# Redesigning a nanobody against a DUF6148 family protein

The starting design is a 123-residue nanobody (VHH) with no reliably modelled position on its target, a DUF6148 family protein from Bacillales. All structures and binding effects described here are computed predictions, not experimental findings.

Target sequence: MSNIKNELVDAQEMLKLWRDAEKNLASGRVKSYAVGSRNLTYLDLKEITERITYWENKVKKLKILASGRQIRRAKRFIPRDL

Starting nanobody: QVQLQESGGGLVQAGGSLRLSCTASGRTSIIEATGWFRQAPGKEREFVATVDSSGSSTDYADSVKGRFTISRDNAKNTVYLQMNSLKPEDTAVYYCAADLFPGSRDESSYDYWGQGTQVTVSS

The two are predicted to dock like this:
Amino acid sequence: MSNIKNELVDAQEMLKLWRDAEKNLASGRVKSYAVGSRNLTYLDLKEITERITYWENKVKKLKILASGRQIRRAKRFIPRDL
Amino acid sequence: QVQLQESGGGLVQAGGSLRLSCTASGRTSIIEATGWFRQAPGKEREFVATVDSSGSSTDYADSVKGRFTISRDNAKNTVYLQMNSLKPEDTAVYYCAADLFPGSRDESSYDYWGQGTQVTVSS
């Protein structure tokens, strides 16, 4: 459980990092923006959007895990030939 | 933040096999890809292989394709490089590296690096 909370914090930090990159590059406030060792430009906005989606989904899954709910709740129903 | 430790290097005869391991610790959940690079004496470091965090997307340098296989075990936070049909030209220090992006051939994309492990292939 504490490992899941640490993973959630890390995912939230990554999500913020990518959202900040998008905001600064898309607004034109900067011509380049560093993420780790890479320098990104407005030409990278598609990849930045894909990273935001990736981290949004990971945060969503980790929040469910941290709350103690199982991800398979929507599949708890098995109305197959039972 | 993220620490990487290579193991499995050594001396092997040409035609032989060796498996390298790269174990990650620390904030491993931020890694989106892990790669292997190598540097022979007097040469620039070159790309060998990369694998994404899911294990399903891989890429290889042409010089190793068909001979080397990269894989990962997420339960152990470990990436493997299986090296078969080894040649003297494969002699190098092998480094594992972790990327915050999906895998890249460009070493400048990788933020975290191991110390390296020597592989020596004798003729």

Residues are numbered sequentially along each chain, not by an antibody scheme. Each step makes replacements in the best nanobody so far, called the baseline, and is compared with it.

Step 1. I30->T in CDR1 and F101->Y in CDR3 each introduce a hydroxyl where no contacts can yet be assigned. The pair is predicted to impair binding and is dropped. The variant also lacks a dependable pose, so contacts cannot explain the result.

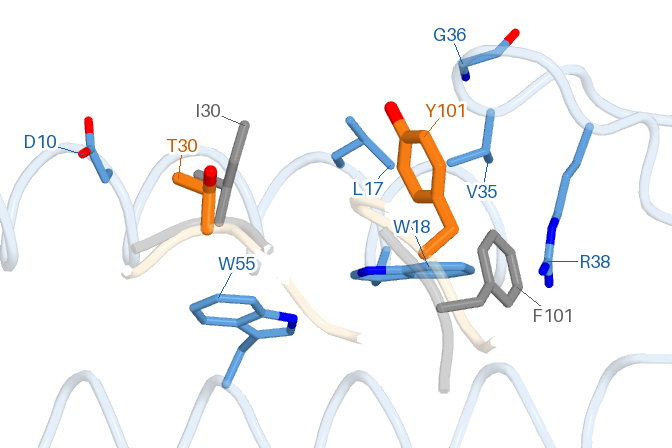
F101->Y and I30->T, with old side chains in gray, new ones in orange, and target residues, including D10, W18, R38 and W55, in blue. The close-ups each come from a single predicted structure, whose polar contacts are dashed; some don't hold up in repeat predictions, and the text doesn't count them.

Step 2. R27->P in CDR1 joins L100->T and Y112->F in CDR3, again at positions without assigned contacts. The combination is computed to be favorable and becomes the baseline. The nanobody now adopts a defined pose, with P27 against target D10 and F112 against target G36. Its T100 touches target M14 and hydrogen-bonds to target R51 and, through backbone, W55. Threonine plausibly suits this partly polar, partly nonpolar patch, though the three replacements share the credit.

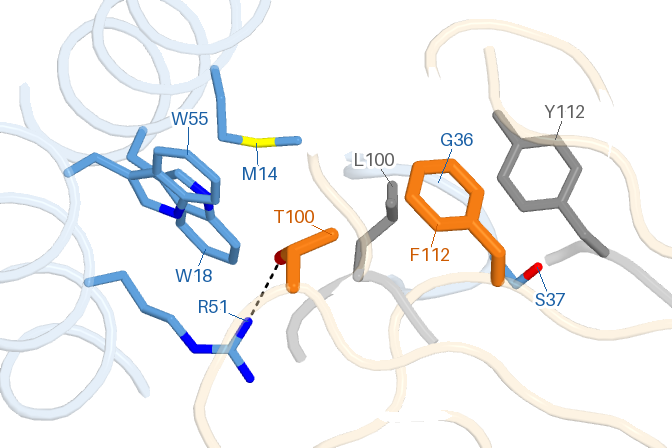
L100->T and Y112->F with target M14, G36, R51 and W55.

Step 3. S109->R replaces a CDR3 serine that makes side-chain and backbone hydrogen bonds with target R51. It is predicted to improve binding and is carried forward. The arginine lies against target E47, forms a salt bridge with it, and has backbone hydrogen bonds to target R38 and R51. Reaching the glutamate apparently outweighs the repulsion from those nearby arginines.

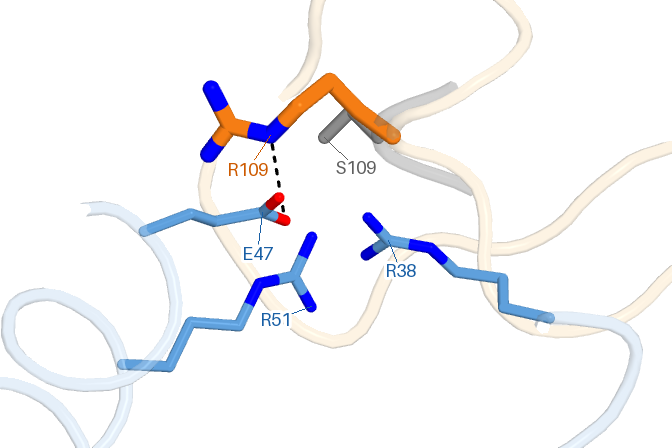
S109->R with target R38, E47 and R51.

Step 4. R109->Y puts an aromatic ring in place of the arginine paired with target E47. The variant is expected to be a much weaker binder and is discarded. It has no reliable pose. Since serine supported one without a charge, poor accommodation of the ring may add to the loss of the salt bridge.

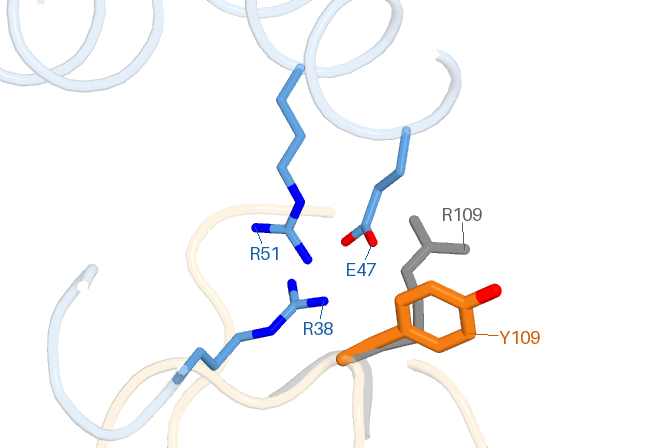
R109->Y beside target R38, E47 and R51.

Step 5. P27->V, P102->A and D111->S are made together. The prolines touch target D10 and Y54, respectively, while the CDR3 aspartate forms salt bridges with target R38 and R51. The set is computed to be strongly unfavorable, and the baseline stands. V27 still meets target D10, but A102 has no steady contact and S111 keeps only a backbone bond to target S37. Binder S29 also loses its contact with target E7. The missing salt bridges and packing probably both matter.

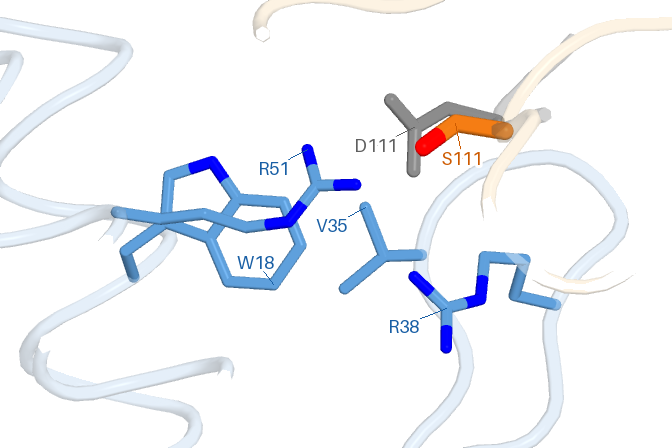
D111->S with target W18, V35, R38 and R51.

Step 6. I30->L alters a residue resting on target D10, M14 and W55, P102->Y one touching target Y54, and D111->N the partner of target R38 and R51. Together they are expected to reduce affinity and are not kept. L30 and Y102 preserve their contacts. N111 touches target W18 and hydrogen-bonds to R51 but forms no salt bridges, and binder T100 loses its bond to that arginine. A neutral amide may be an incomplete substitute for the carboxylate.

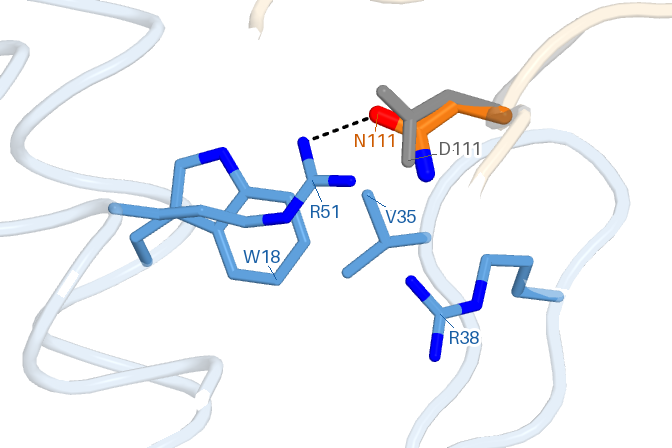
D111->N among target W18, V35, R38 and R51.

Step 7. R109->D reverses the charge of the residue that bridges to target E47 and lies near target R38 and R51. This is predicted to impair binding severely, so arginine stays. The variant cannot be placed with confidence. Although the target arginines might seem to invite an acid, the side chain probably answers mainly to target E47, which would repel it.

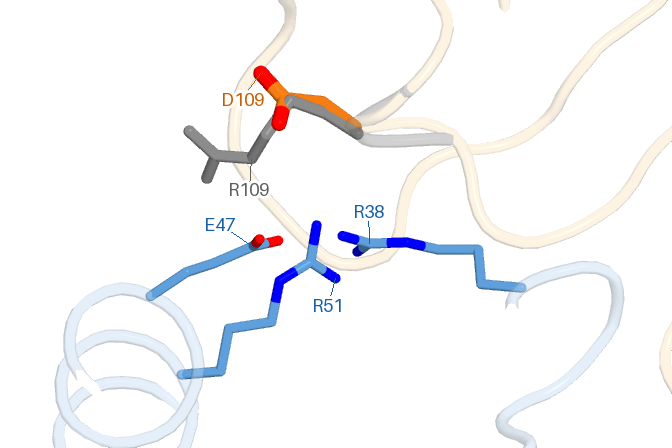
R109->D laid onto the baseline pose, with target R38, E47 and R51.

Step 8. P102->T and R109->G exchange the proline on target Y54 and the arginine on target E47. The pair is expected to reduce affinity greatly and is rejected. No clear pose remains. Besides removing a salt bridge, losing a proline and adding a glycine may leave CDR3 too flexible.

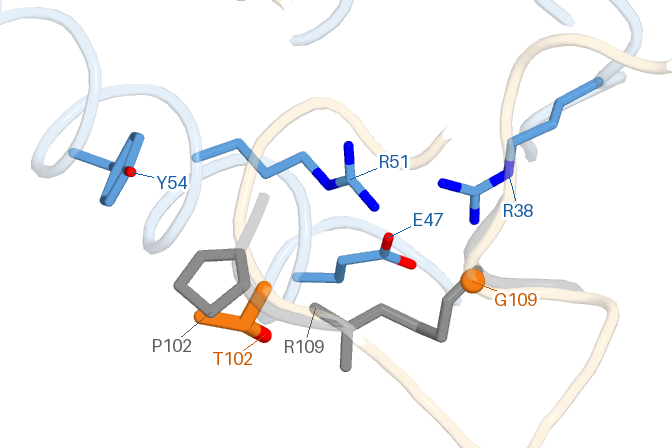
R109->G and P102->T overlaid on the baseline pose, with target R38, E47, R51 and Y54.

Step 9. S29->A, S108->A and D111->E come next. S29 touches target E7 and hydrogen-bonds to target D10, S108 has a backbone bond to target R38, and D111 pairs with target R38 and R51. The result is computed to be highly unfavorable and is set aside. The pose becomes uncertain although charge is conserved. The acid's length may matter, but the lost serine hydroxyls could also be responsible.

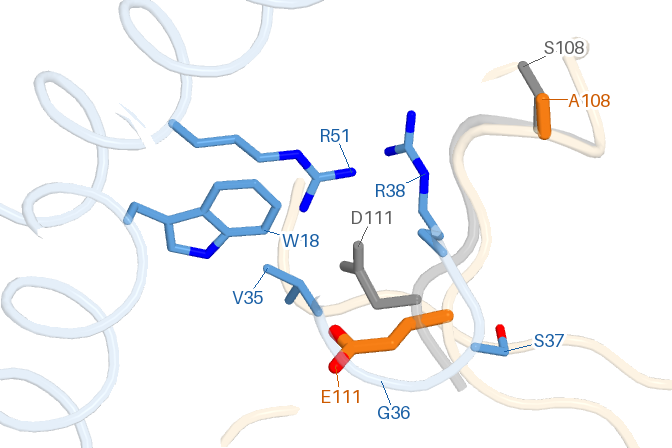
D111->E and S108->A with target W18, S37, R38 and R51.

Step 10. S108->W greatly enlarges a CDR3 residue whose contact is a backbone hydrogen bond with target R38. The variant is expected to be a far weaker binder, and serine is retained. Tryptophan keeps the same bond and gains nothing, so the contacts leave the penalty unexplained.

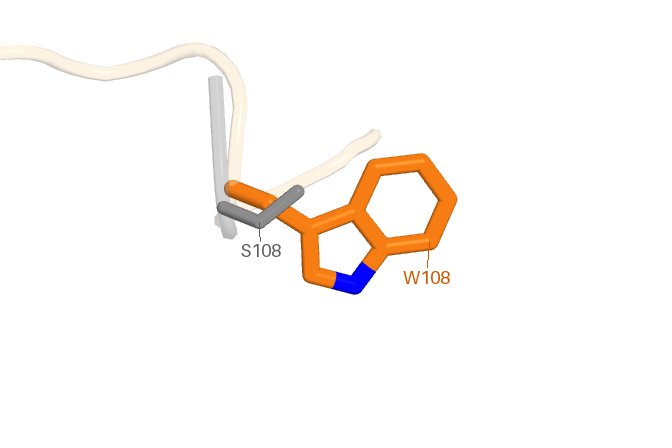
S108->W, with no target residue close enough to be drawn.

Step 11. F101->D and F112->S make two CDR3 aromatic residues small and polar. The first lies against target E50, R51 and Y54, the second against target G36. The change is predicted to impair binding sharply and is dropped. The nanobody has no trustworthy placement, plausibly because it loses packing surface and brings an acid near target E50.

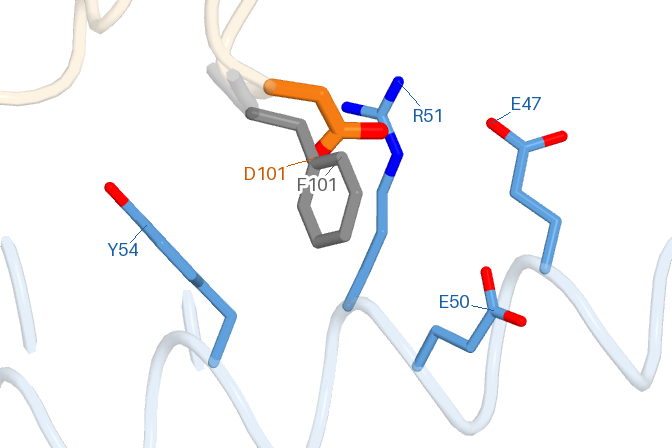
F101->D superimposed on the baseline pose, with target E47, E50, R51 and Y54.

Step 12. I30->T changes the residue on target D10, M14 and W55, while D99->V replaces a CDR3 aspartate salt-bridged to target R51. The pair is expected to enhance affinity greatly and becomes the baseline. T30 keeps the same partners, and V99 only grazes target R51. Binder R109 gains a salt bridge with target E50 and loses its backbone bond to target R38. Removing the aspartate may spare the cost of burying a charge or let CDR3 settle differently. Neither replacement is tested alone, however, and I30->T was also part of the unfavorable pair in step 1.

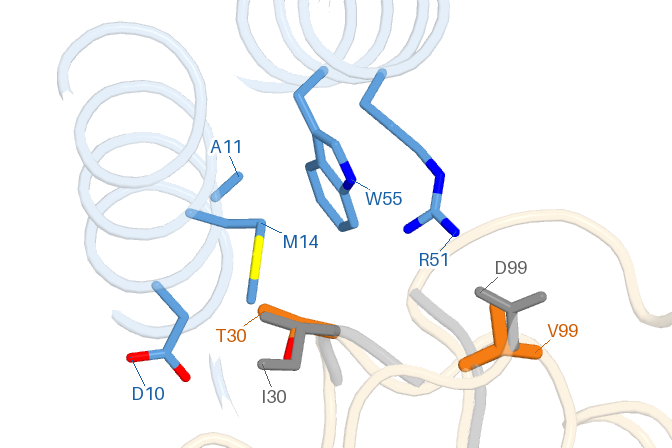
I30->T and D99->V with target D10, M14, R51 and W55.

Step 13. E32->Y, T100->I and D111->T alter three polar residues. E32 in CDR1 hydrogen-bonds to target Y54 and pairs with target K58, T100 bonds to target R51 and W55, and D111 bridges target R38 and R51. The set is computed to be very unfavorable, leaving the baseline unchanged. No dependable pose emerges, probably because several charged and hydrogen-bonding groups disappear at once.

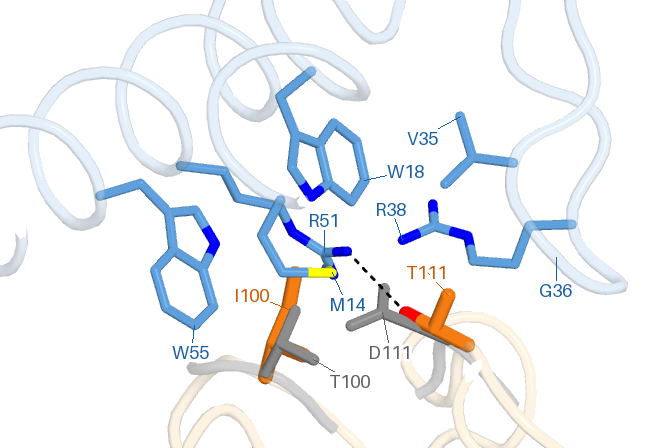
D111->T and T100->I with target M14, R38, R51 and W55.

Step 14. F101->M, Y110->T and F112->Y vary the aromatic residues of CDR3. F101 covers target E50, R51 and Y54, Y110 brushes target R38, and F112 meets target G36. The variant is expected to be a much weaker binder and is not adopted. T110 and Y112 keep their contacts, but M101 no longer reaches target E50. Binder T100 also loses target W55, and binder D111 its salt bridge with target R38, suggesting a disturbance that spreads along the loop.

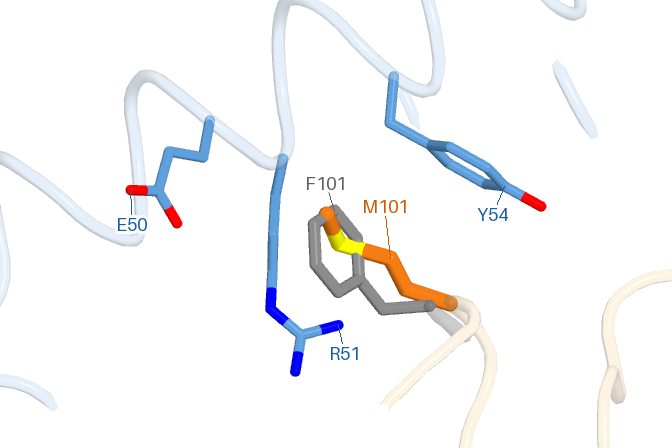
F101->M with target E50, R51 and Y54.

Step 15. P27->R and F112->Y restore starting residues at positions touching target D10 and G36, and T30->S trims the residue on target D10, M14 and W55. This is predicted to impair binding, and the baseline holds. R27 gains a salt bridge with target D10, but S30 touches only target W55, and binder T100 loses its bond to target R51. The new charge pair apparently fails to offset these losses.

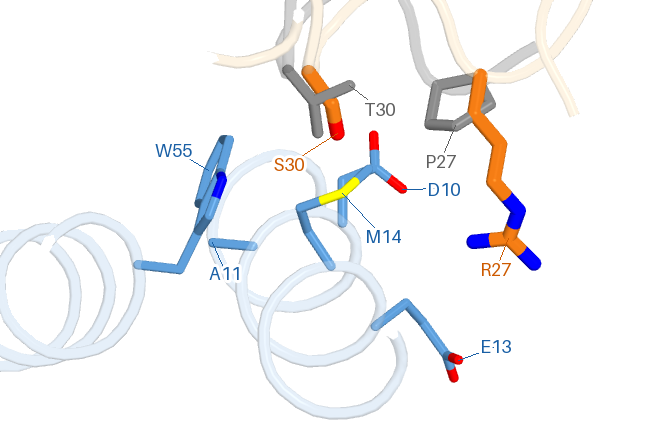
T30->S and P27->R with target D10, M14 and W55.

Step 16. S29->T, T100->S and D111->S affect, in turn, the hydrogen bond to target D10, the contacts with target M14, R51 and W55, and the salt bridges to target R38 and R51. They are expected to reduce affinity markedly and are discarded. T29 keeps its bond. S100 stays packed but loses its bond to target R51, while S111 hydrogen-bonds to that arginine without any salt bridge. Poorer engagement of the target arginines is the likely cost.

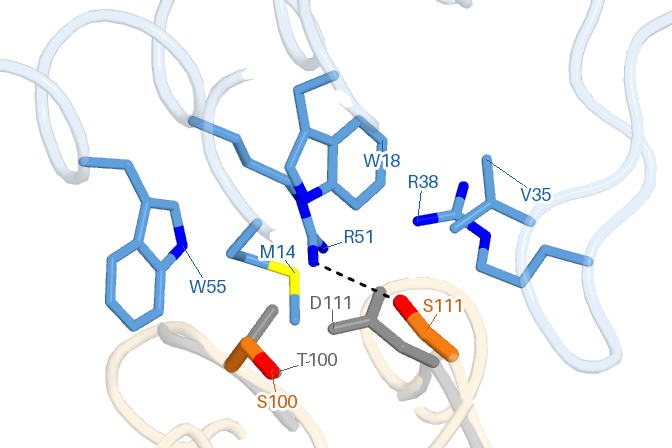
D111->S and T100->S with target M14, R38, R51 and W55.

Step 17. E32->I and D111->L put hydrocarbon side chains in place of the acids paired with target K58 and with target R38 and R51. The pair is computed to be strongly unfavorable and is rejected. The pose is no longer well defined, consistent with these basic target residues needing oppositely charged partners.

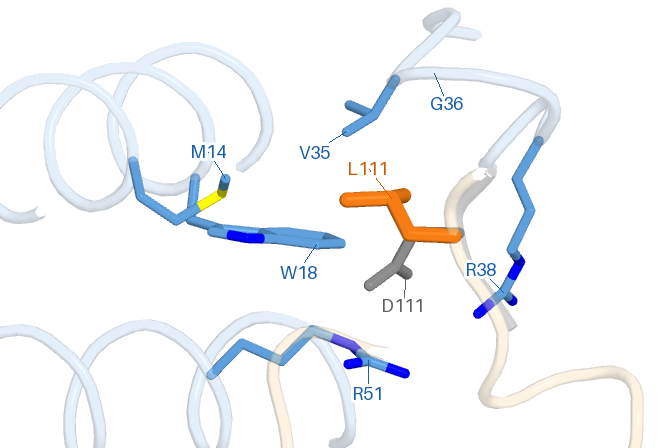
D111->L with target W18, V35, R38 and R51.

Step 18. S29->K and S108->E add charges at serines bonded to target D10 and R38, respectively, and T100->S shrinks the residue contacting target M14, R51 and W55. The combination is predicted to impair binding greatly and is not kept. K29 touches target E7 instead of bonding to D10, and S100 retains only target W55. E108 keeps its backbone bond. Elsewhere, binder D111 gains contact with target W18, while binder R109 no longer lies against target E47. Several small losses probably add up.

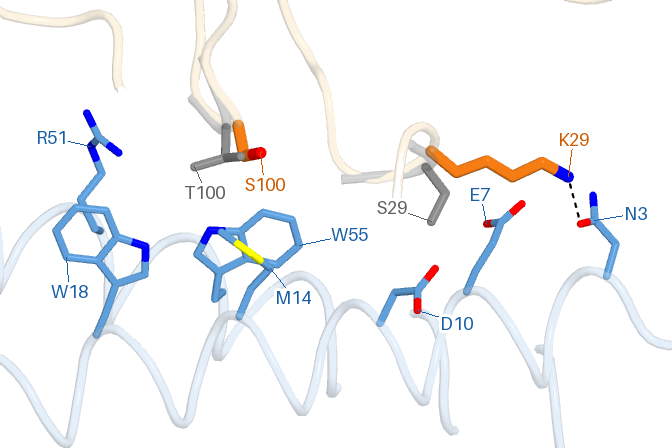
T100->S and S29->K with target E7, D10, M14, R51 and W55.

The best design is the baseline established in step 12, carrying R27->P, I30->T, D99->V, L100->T, S109->R and Y112->F. It has a confidently modelled interface and is expected to be a far stronger binder than the starting nanobody.

Final nanobody: QVQLQESGGGLVQAGGSLRLSCTASGPTSTIEATGWFRQAPGKEREFVATVDSSGSSTDYADSVKGRFTISRDNAKNTVYLQMNSLKPEDTAVYYCAAVTFPGSRDESRYDFWGQGTQVTVSS

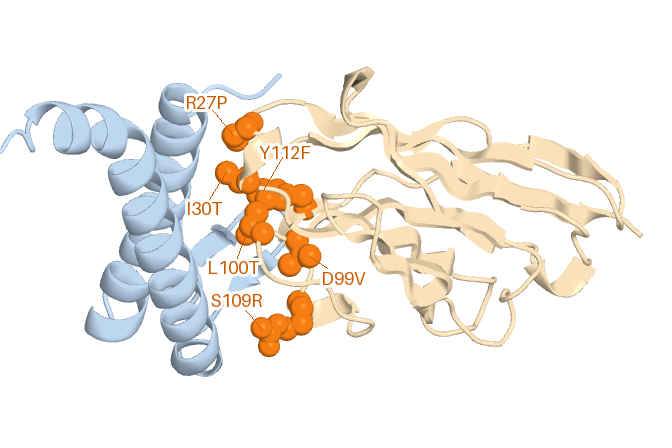
The whole final complex, with the target in pale blue, the nanobody in pale orange, and side chains that differ from the start as orange spheres.

The predictions favor a binder that matches this target's mixed charges position by position. The clearest case is arginine at binder position 109, which reaches target E47 and E50 and outperforms serine, tyrosine and aspartate in single replacements. Binder D111 pairs with target R38 and R51, and binder E32 with target K58. Every variant that changes either acid fares worse, although each carries other replacements too. Not every salt bridge needs preserving, since the favored design has valine at 99 and proline at 27, where charged residues can form one.

Around these charges, the predictions favor compact residues against the target helices: P27 and S29 at target D10, threonines at 30 and 100 against target M14 and W55, and P102 on target Y54. The hydroxyl of T100 also suits target R51. Phenylalanines at 101 and 112 cover the surface around target Y54 and G36, while framework W113 and the backbone of D111 hold target S37. The changes to avoid are tryptophan at 108, an acid or aromatic ring at 109, and combinations that remove the acids at 32 and 111, trim the threonines or give up the phenylalanine rings.